# Mutating a helical minibinder against a DUF2218 protein

The starting design is a 92-residue helical minibinder that lies across the β-strands of its target, a DUF2218 domain-containing protein from Phenylobacterium sp. Every structure and binding outcome here is predicted from modeled complexes, and none is measured.

Target sequence: MRSSSTIVTDHSHLYMAQLCHHFVDGAVAVLRDREGRIAFEAGEVYLRSSPVTLMILAQAPEPEALSVLEQTVEDQLRRLAEREPDLDVEWRRAPQPVDARP

Starting binder: SSKKKLLEAFDIAMMAVFGGDEKAFEALKDAKLSKNQLKFIVDNYSSFAKEYQEEAEEVAKSKDYDPEEYQSAIRKVKRINRAISILKKANQ

In silico complex, binder last:
Amino acid sequence: MRSSSTIVTDHSHLYMAQLCHHFVDGAVAVLRDREGRIAFEAGEVYLRSSPVTLMILAQAPEPEALSVLEQTVEDQLRRLAEREPDLDVEWRRAPQPVDARP
Amino acid sequence: SSKKKLLEAFDIAMMAVFGGDEKAFEALKDAKLSKNQLKFIVDNYSSFAKEYQEEAEEVAKSKDYDPEEYQSAIRKVKRINRAISILKKANQ
């Protein structure tokens, strides 16, 4: 299962580096020039930065695990982005099979 | 809103390209963007494709050549070019 968020910010490279740095002790994190990866127990988070956007892709086997990744990364981003308290973070999930249980 | 459509297209393209999601490629066909929005997303993803193409060329020159690392970079270039083509067709 996949979820993505694109965040408009002039601080995209900084936030990406800070996110990867923050999670290195609790997860495997890899940081390169314009991209990062964070391997959580619940799944994986991939990041790309441009001068004006931070793009985040979360992947997990189940909806609840995916929600854990979304919340974990968003909460830390909002703590890092103190100067941008109104930062627009919206998650979009990939199309799902219709076999959803009531 | 117009900004919401742009961010939606960015997210769908992320899932298609970096997630390898065929349903995301299909959903990208429905993106409705202004001329300026289309240029913005295409420029961003084109720069990513350039980076991966350069990475693939650098890997190919390495004494410790890793075929999987090379193919991974080339796969991203191909997926990005496919996403860009879909976006241009859907909006031109």

The binder's first helix supplies much of the interface. Its Asp11 hydrogen-bonds to the target's Ser4, Ser5 and Thr6 and forms a salt bridge with Arg92, while its Phe10, Met14 and Phe18 cover a patch around target Tyr46 and Met55. The third helix lies alongside, reaching target Arg48 and Ser50.

Each mutant is built on the incumbent, the best design so far. Mutated residues always belong to the binder, and the partners they touch belong to the target.

## 1. Positions 10, 14 and 18

The first mutant has tyrosine in place of both Phe10 and Phe18, and phenylalanine in place of Met14. The original trio covers target Thr6, Tyr46, Arg48 and Met55. When these mutations are applied, predicted binding weakens sharply.

Phe14 reaches further across the sheet, but Tyr18 leaves Arg48 and binder Asp21 loses its salt bridge to Arg2. The added hydroxyls may be costly to bury, or three rings may crowd one another. The starting design stays.

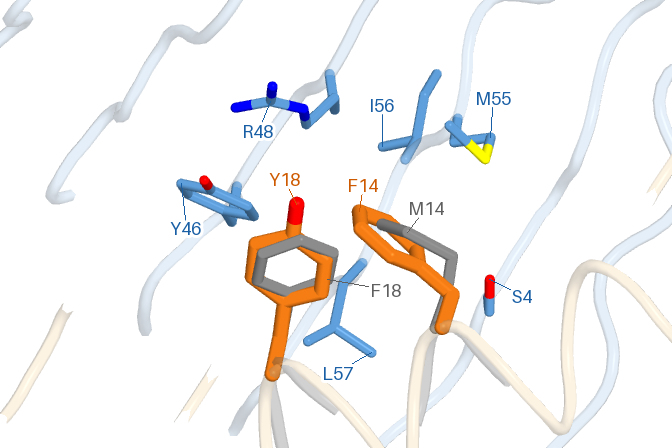
Phenylalanine in place of Met14 and tyrosine in place of Phe18 near Tyr46, Arg48 and Met55, with old side chains gray, new ones orange and target residues blue. These views use one predicted model apiece and draw its polar contacts as dashes; the text goes by what most predictions agree on, which may be fewer bonds.

## 2. Positions 14 and 21

Next comes isoleucine in place of Met14, which rests on target Tyr46 and Met55, and glutamine in place of Asp21, a loop residue paired with Arg2. Regarding the target, this mutant is predicted to be a far worse binder than the incumbent.

No reliable pose emerges. Isoleucine's shorter reach and glutamine's lack of charge are both plausible causes.

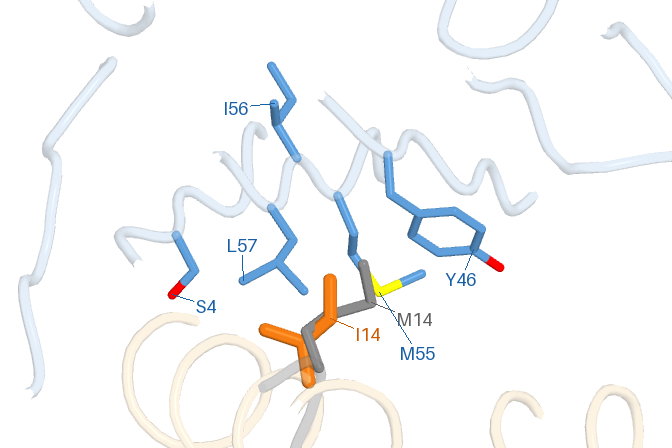
Isoleucine in place of Met14, with target Tyr46, Met55 and Leu57.

## 3. Positions 18, 21 and 48

This mutant puts tyrosine in place of Phe18, asparagine in place of Asp21 and aspartate in place of Phe48. The rings touch target Arg48, along with Tyr46 and Met55 respectively, and Asp21 pairs with Arg2. Introducing these mutations is expected to lower binding greatly.

Asp48 forms salt bridges with target Arg34 and Arg48 but leaves Met55, and Asn21 lets go of Arg2. The new ion pairs apparently cannot repay those losses.

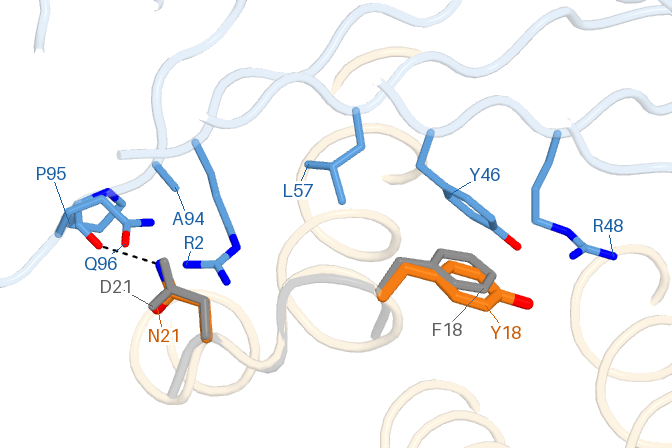
Tyrosine in place of Phe18 and asparagine in place of Asp21, with target Arg2, Tyr46 and Arg48.

## 4. Positions 15 and 23

Here isoleucine stands in place of Met15, which touches target Arg2 and Ala94, and asparagine in place of Lys23, which meets Pro95 from the second helix. The short version: likely better predicted binding.

Ile15 keeps both partners and adds Ser4, while Asn23 shifts to Pro97. A compact, less flexible side chain may fit more snugly against the target's first strand, though neither mutation is tested alone. Both carry forward in the new incumbent.

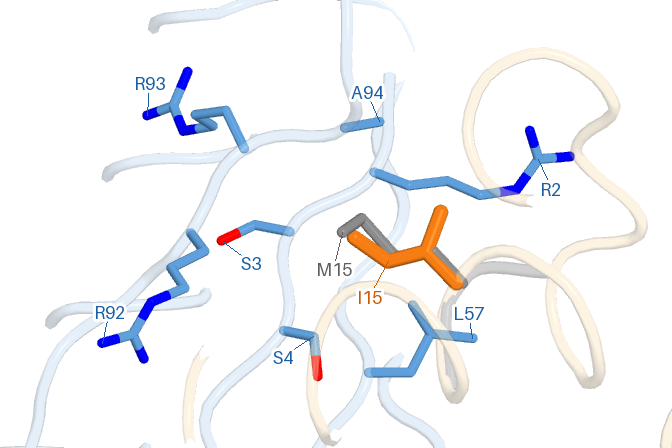
Isoleucine in place of Met15, with target Arg2, Ser4 and Ala94.

## 5. Positions 14, 23 and 40

The mutations are isoleucine in place of Met14, valine in place of Asn23 and methionine in place of Phe40. Met14 now spans target Ser4, Tyr46, Arg48, Met55 and Leu57, Asn23 touches Pro97, and Phe40 covers Val52 and Thr53. With these applied, modeled binding weakens greatly.

Ile14 reaches only Met55, and Met40 finds no lasting partner. Val23 spreads along Pro95 to Pro97, but that seems poor compensation for thinner packing on the sheet.

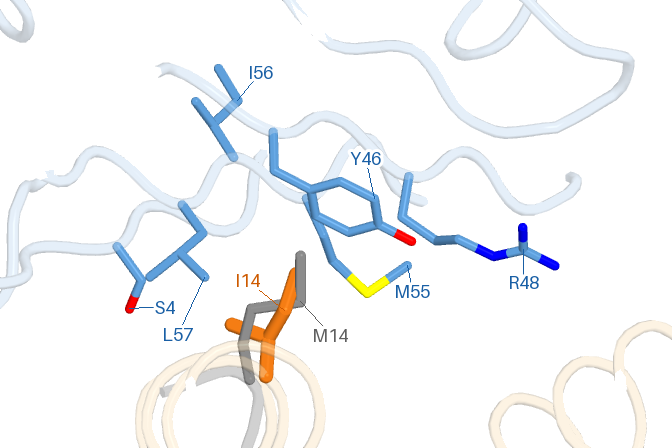
Isoleucine in place of Met14, with target Ser4, Tyr46, Arg48 and Met55.

## 6. Positions 8, 21 and 27

This mutant carries valine in place of Glu8, proline in place of Asp21 and asparagine in place of Ala27. The originals meet target Arg92, Arg2 and Pro95, respectively. It is computed to be a far worse binder than the incumbent.

The model cannot place it with confidence. Removing acids beside arginines may hurt, and proline may distort the binder's loop.

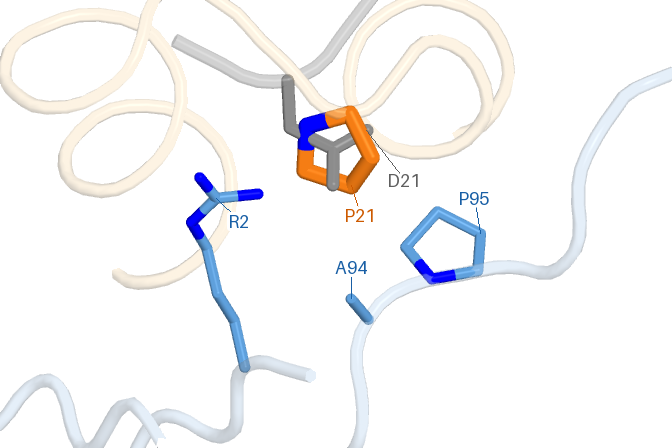
Proline in place of Asp21, overlaid on the earlier design's pose, with target Arg2, Ala94 and Pro95.

## 7. Positions 10, 11 and 48

Now we have proline in place of Phe10, glutamine in place of Asp11 and tryptophan in place of Phe48. Both phenylalanines touch target Met55, and Asp11 holds the first strand and Arg92. Introducing this set should lower predicted binding severely.

The pose becomes uncertain. Proline lacks the backbone hydrogen-bond donor that a helix needs, so it may disrupt the first helix just where glutamine removes a charge.

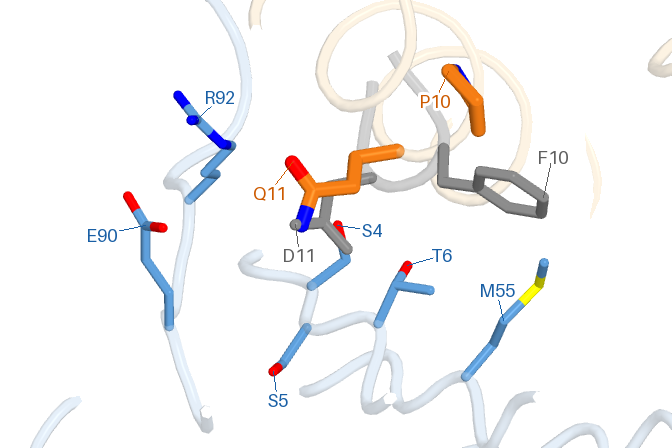
Glutamine in place of Asp11 and proline in place of Phe10, with target Ser4, Thr6, Met55 and Arg92.

## 8. Positions 23 and 73

This pair is glutamate in place of Asn23, which touches target Pro97, and leucine in place of Ala73, which has no regular partner. The short version: likely no change in predicted binding.

Glu23 lies against Pro95 and Pro97, and Leu73 makes no lasting contact. Both positions look peripheral, and the incumbent stays.

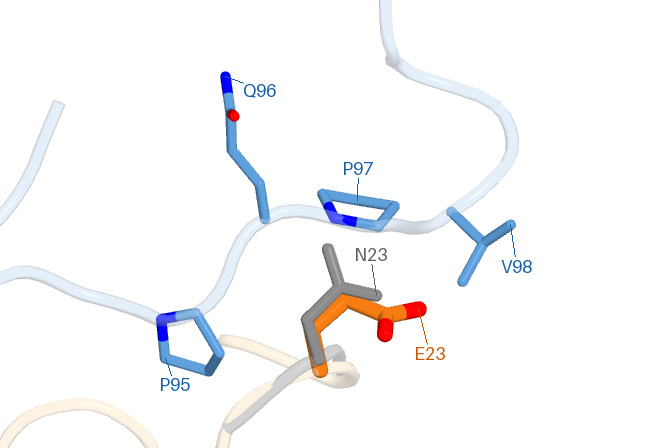
Glutamate in place of Asn23, with target Pro95 and Pro97.

## 9. Positions 11, 27 and 44

The mutant has serine in place of Asp11, threonine in place of Ala27 and tyrosine in place of Asn44. Asp11 links the target's first strand and Arg92, Ala27 touches Pro95, and Asn44 hydrogen-bonds to Ser50. When these are applied, predicted binding weakens.

Ser11 still bonds to Ser4 and Thr6 but loses Ser5 and the salt bridge. That loss probably outweighs Tyr44's new contacts with Thr53 and Met55.

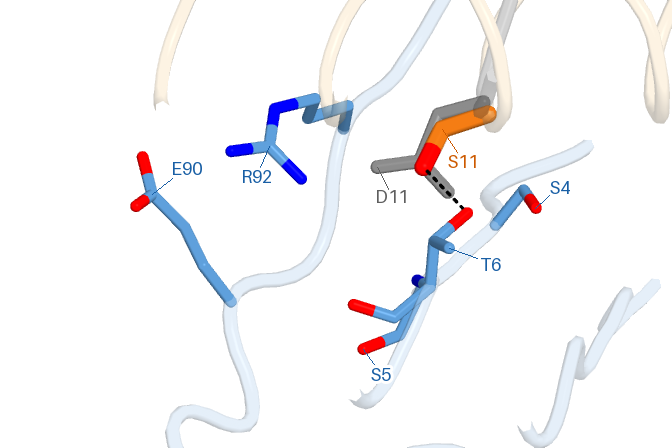
Serine in place of Asp11, with target Ser4, Ser5, Thr6 and Arg92.

## 10. Positions 18, 27 and 51

Here we find leucine in place of Phe18, glutamate in place of Ala27 and arginine in place of Glu51. Phe18 lies on target Tyr46 and Arg48, Ala27 meets Pro95, and Glu51 pairs with Arg34 and Arg48. Regarding the target, the prediction is a far worse binder than the incumbent.

Leu18 trades Arg48 for Leu57, and Arg51 turns to Asp33. Target Arg48 thus loses both a ring and a countercharge, which may explain the drop.

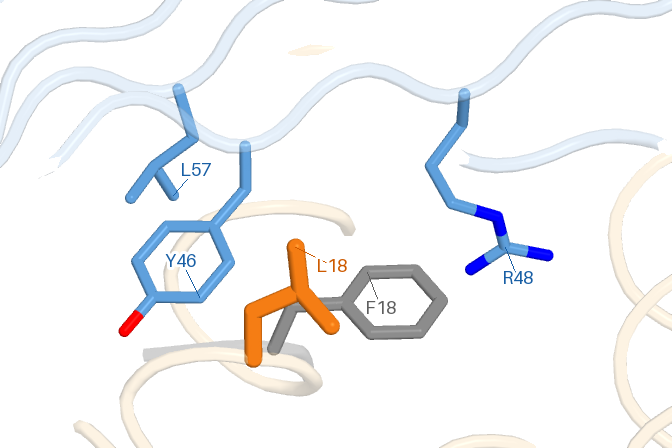
Leucine in place of Phe18, with target Tyr46, Arg48 and Leu57.

## 11. Positions 14 and 40

This mutant takes asparagine in place of Met14, at the center of the sheet contact, and tryptophan in place of Phe40, over target Val52 and Thr53. Introducing them is expected to leave binding roughly intact.

Asn14 gives up most of methionine's packing but hydrogen-bonds to Ser4 and Thr6, and Trp40 keeps the old ring's partners. The polar bonds may offset the lost packing. The incumbent stays.

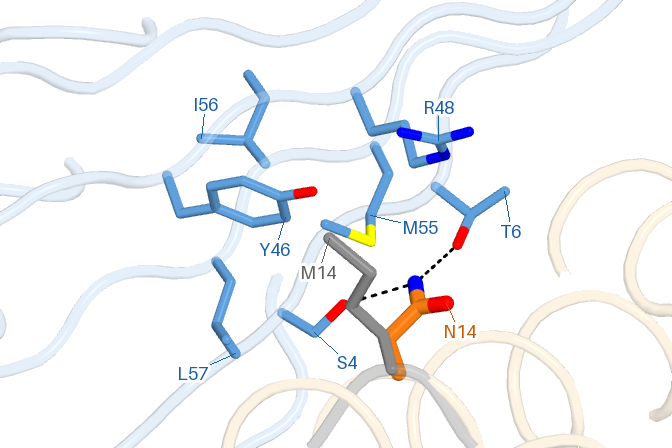
Asparagine in place of Met14, with target Ser4, Thr6 and Met55.

## 12. Positions 11, 14 and 48

Next are asparagine in place of Asp11, glutamine in place of Met14 and glutamate in place of Phe48. Asp11 grips the target's first strand and Arg92, while the other two share Arg48 and Met55. The short version: likely much worse predicted binding.

Asn11 keeps the hydrogen bonds without the salt bridge. Gln14 bonds to Ser4 and the Ile56 backbone, and Glu48 pairs with target Arg48 but leaves Met55. Losing a charged anchor and so much nonpolar cover together is probably too costly.

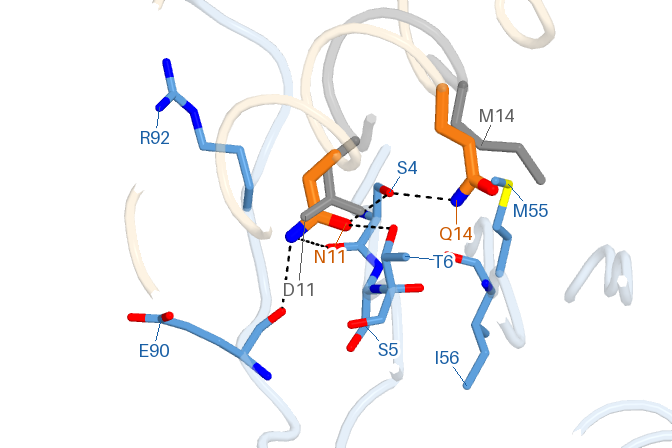
Asparagine in place of Asp11 and glutamine in place of Met14, with target Ser4, Thr6, Ile56 and Arg92.

## 13. Positions 4, 18 and 40

The mutations are glutamine in place of Lys4, leucine in place of Phe18 and tyrosine in place of Phe40. Lys4 grazes target Glu90 and Arg92, Phe18 covers Tyr46 and Arg48, and Phe40 covers Val52 and Thr53. With these applied, computed binding weakens sharply.

There is no trustworthy pose to inspect. Leu18 also appears in mutant 10, making it a suspect, though an unproven one.

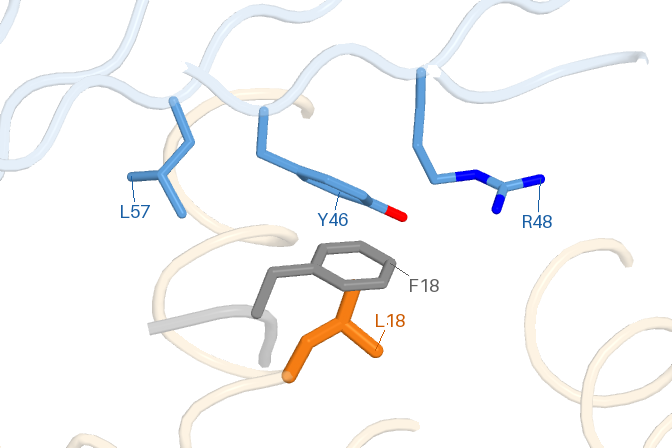
Leucine in place of Phe18, overlaid on the earlier design's pose, with target Tyr46, Arg48 and Leu57.

## 14. Positions 14, 52 and 76

This mutant has phenylalanine in place of Met14, aspartate in place of Tyr52 and tyrosine in place of Lys76. Met14 spans the central patch, Tyr52 hydrogen-bonds to target Glu35, Tyr46 and Arg48, and Lys76 has no regular partner. Regarding the target, it is predicted to be a better binder than the incumbent.

Phe14 covers Tyr46, Arg48, Met55, Ile56 and Leu57, Asp52 forms a salt bridge with Arg48, and Tyr76 brushes Arg37. Phe14 makes the same contacts in mutant 1, so its surroundings seem to matter: here the binder keeps Phe10 and Phe18 and gains an acid nearby. All three mutations carry forward.

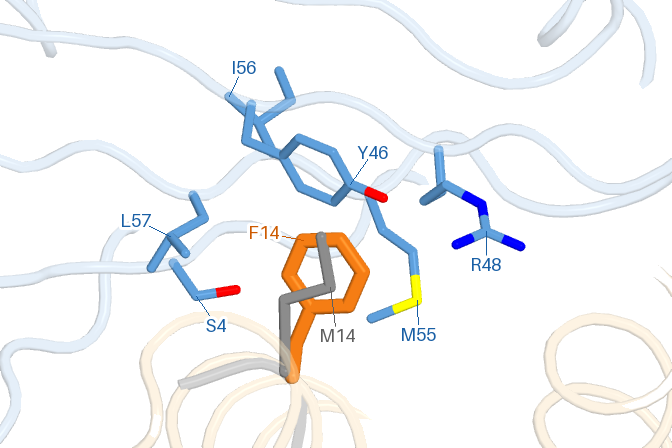
Phenylalanine in place of Met14, with target Tyr46, Arg48, Met55, Ile56 and Leu57.

## 15. Positions 11, 52 and 69

Now come tryptophan in place of Asp11, arginine in place of Asp52 and aspartate in place of Glu69. The original acids pair with target Arg92, Arg48 and Arg32, respectively. Introducing these mutations is expected to lower binding greatly.

No dependable pose results. Tryptophan probably cannot reproduce Asp11's hydrogen bonds, and Arg52 would bring like charges together.

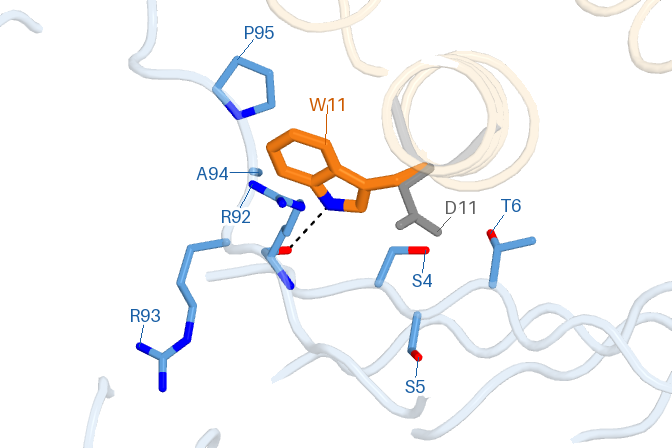
Tryptophan in place of Asp11, with target Ser4, Ser5, Thr6 and Arg92.

## 16. Positions 15, 18 and 55

The mutant carries arginine in place of Ile15, tyrosine in place of Phe18 and glutamine in place of Glu55. Ile15 rests on target Arg2 to Ser4 and Ala94, Phe18 on Tyr46 and Arg48, and Glu55 pairs with Arg32. The short version: likely far worse predicted binding.

Arg15 and Tyr18 make new hydrogen bonds, but the salt bridges from Glu55 and Asp21 vanish. A more positive binder plausibly suits this arginine-rich face poorly.

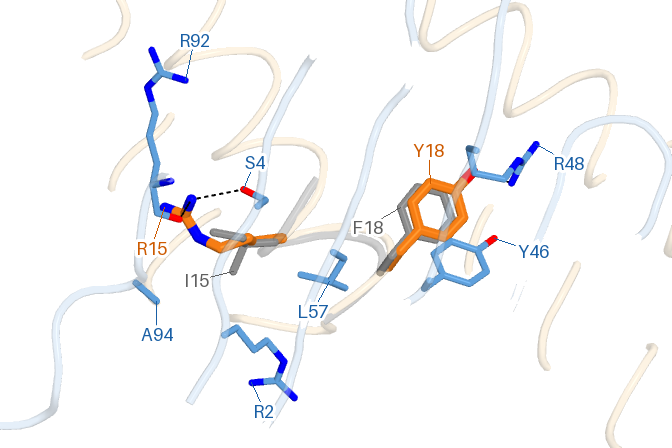
Arginine in place of Ile15 and tyrosine in place of Phe18, with target Arg2, Ser4, Arg48 and Arg92.

## 17. Positions 14, 23 and 52

Here methionine goes in place of Phe14, glutamate in place of Asn23 and tyrosine in place of Asp52. Phe14 covers the central patch, Asn23 skims target Pro95, and Asp52 pairs with Arg48. When these are applied, modeled binding weakens.

Met14 and Tyr52 resume their earlier contacts, and Glu23 touches Pro97. Since Glu23 appears harmless in mutant 8 and Tyr76 remains, the gain in mutant 14 probably comes from Phe14, Asp52 or both.

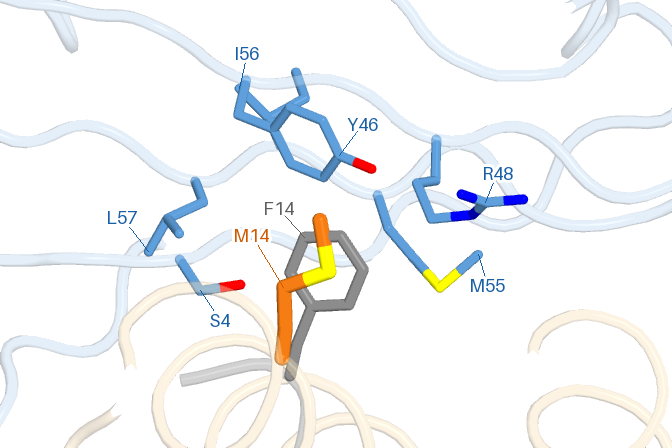
Methionine in place of Phe14, with target Ser4, Tyr46, Met55 and Ile56.

## 18. Positions 7, 8 and 10

This mutant has tyrosine in place of Leu7, leucine in place of Glu8 and tyrosine in place of Phe10. Leu7 touches target Thr6, Glu8 meets Arg92, and Phe10 covers Thr6 and Met55. It is predicted to be a worse binder than the incumbent.

Tyr7 adds target Val8, Leu8 stays against Arg92, and Tyr10 loses Thr6. These small shifts do not clearly explain the decline.

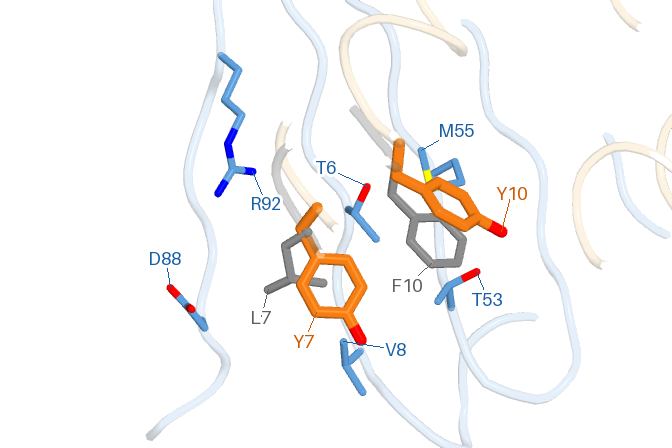
Tyrosine in place of both Leu7 and Phe10, with target Thr6, Val8 and Met55.

## What this target wants

The best design is mutant 14, which adds Phe14, Asp52 and Tyr76 to the Ile15 and Asn23 of mutant 4. It has a confidently modeled interface and is predicted to bind far better than the starting design.

Final binder: SSKKKLLEAFDIAFIAVFGGDENAFEALKDAKLSKNQLKFIVDNYSSFAKEDQEEAEEVAKSKDYDPEEYQSAIRYVKRINRAISILKKANQ

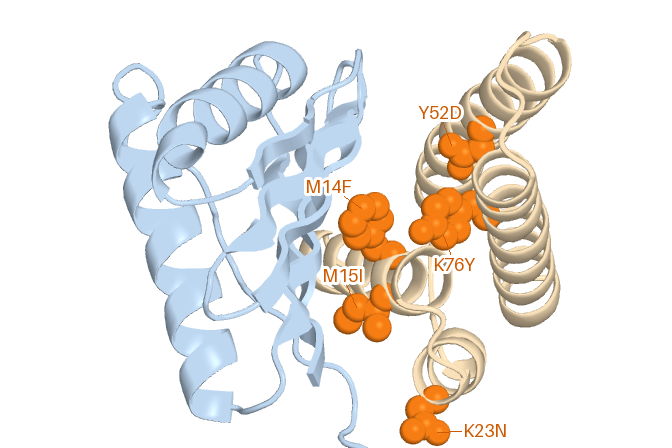
The final complex, with the target pale blue, the binder pale orange and side chains that differ from the start shown as orange spheres.

The predictions favor a nonpolar center ringed by acids, although mutations always come in groups, so single-position preferences are inferences. Binder Asp11 anchors the target's first strand and Arg92, and every mutant replacing it fares worse. Phenylalanines at binder positions 10, 14, 18 and 48 cover the patch around target Tyr46, Arg48 and Met55, with Ile15 beside the first strand. Position 14 has some latitude, apparently tolerating asparagine, while positions 23 and 73 look permissive.

Around that center, the predictions favor binder acids facing target arginines: Asp21 for Arg2, Glu51 and Asp52 for Arg48, and Glu55 and Glu69 for Arg32. They disfavor neutralizing or reversing those charges, trading Phe48 for an acid, or putting proline in the first helix. Isoleucine at 14, tyrosine at 10, and tyrosine or leucine at 18 appear only in mutants predicted to bind worse, and are best avoided.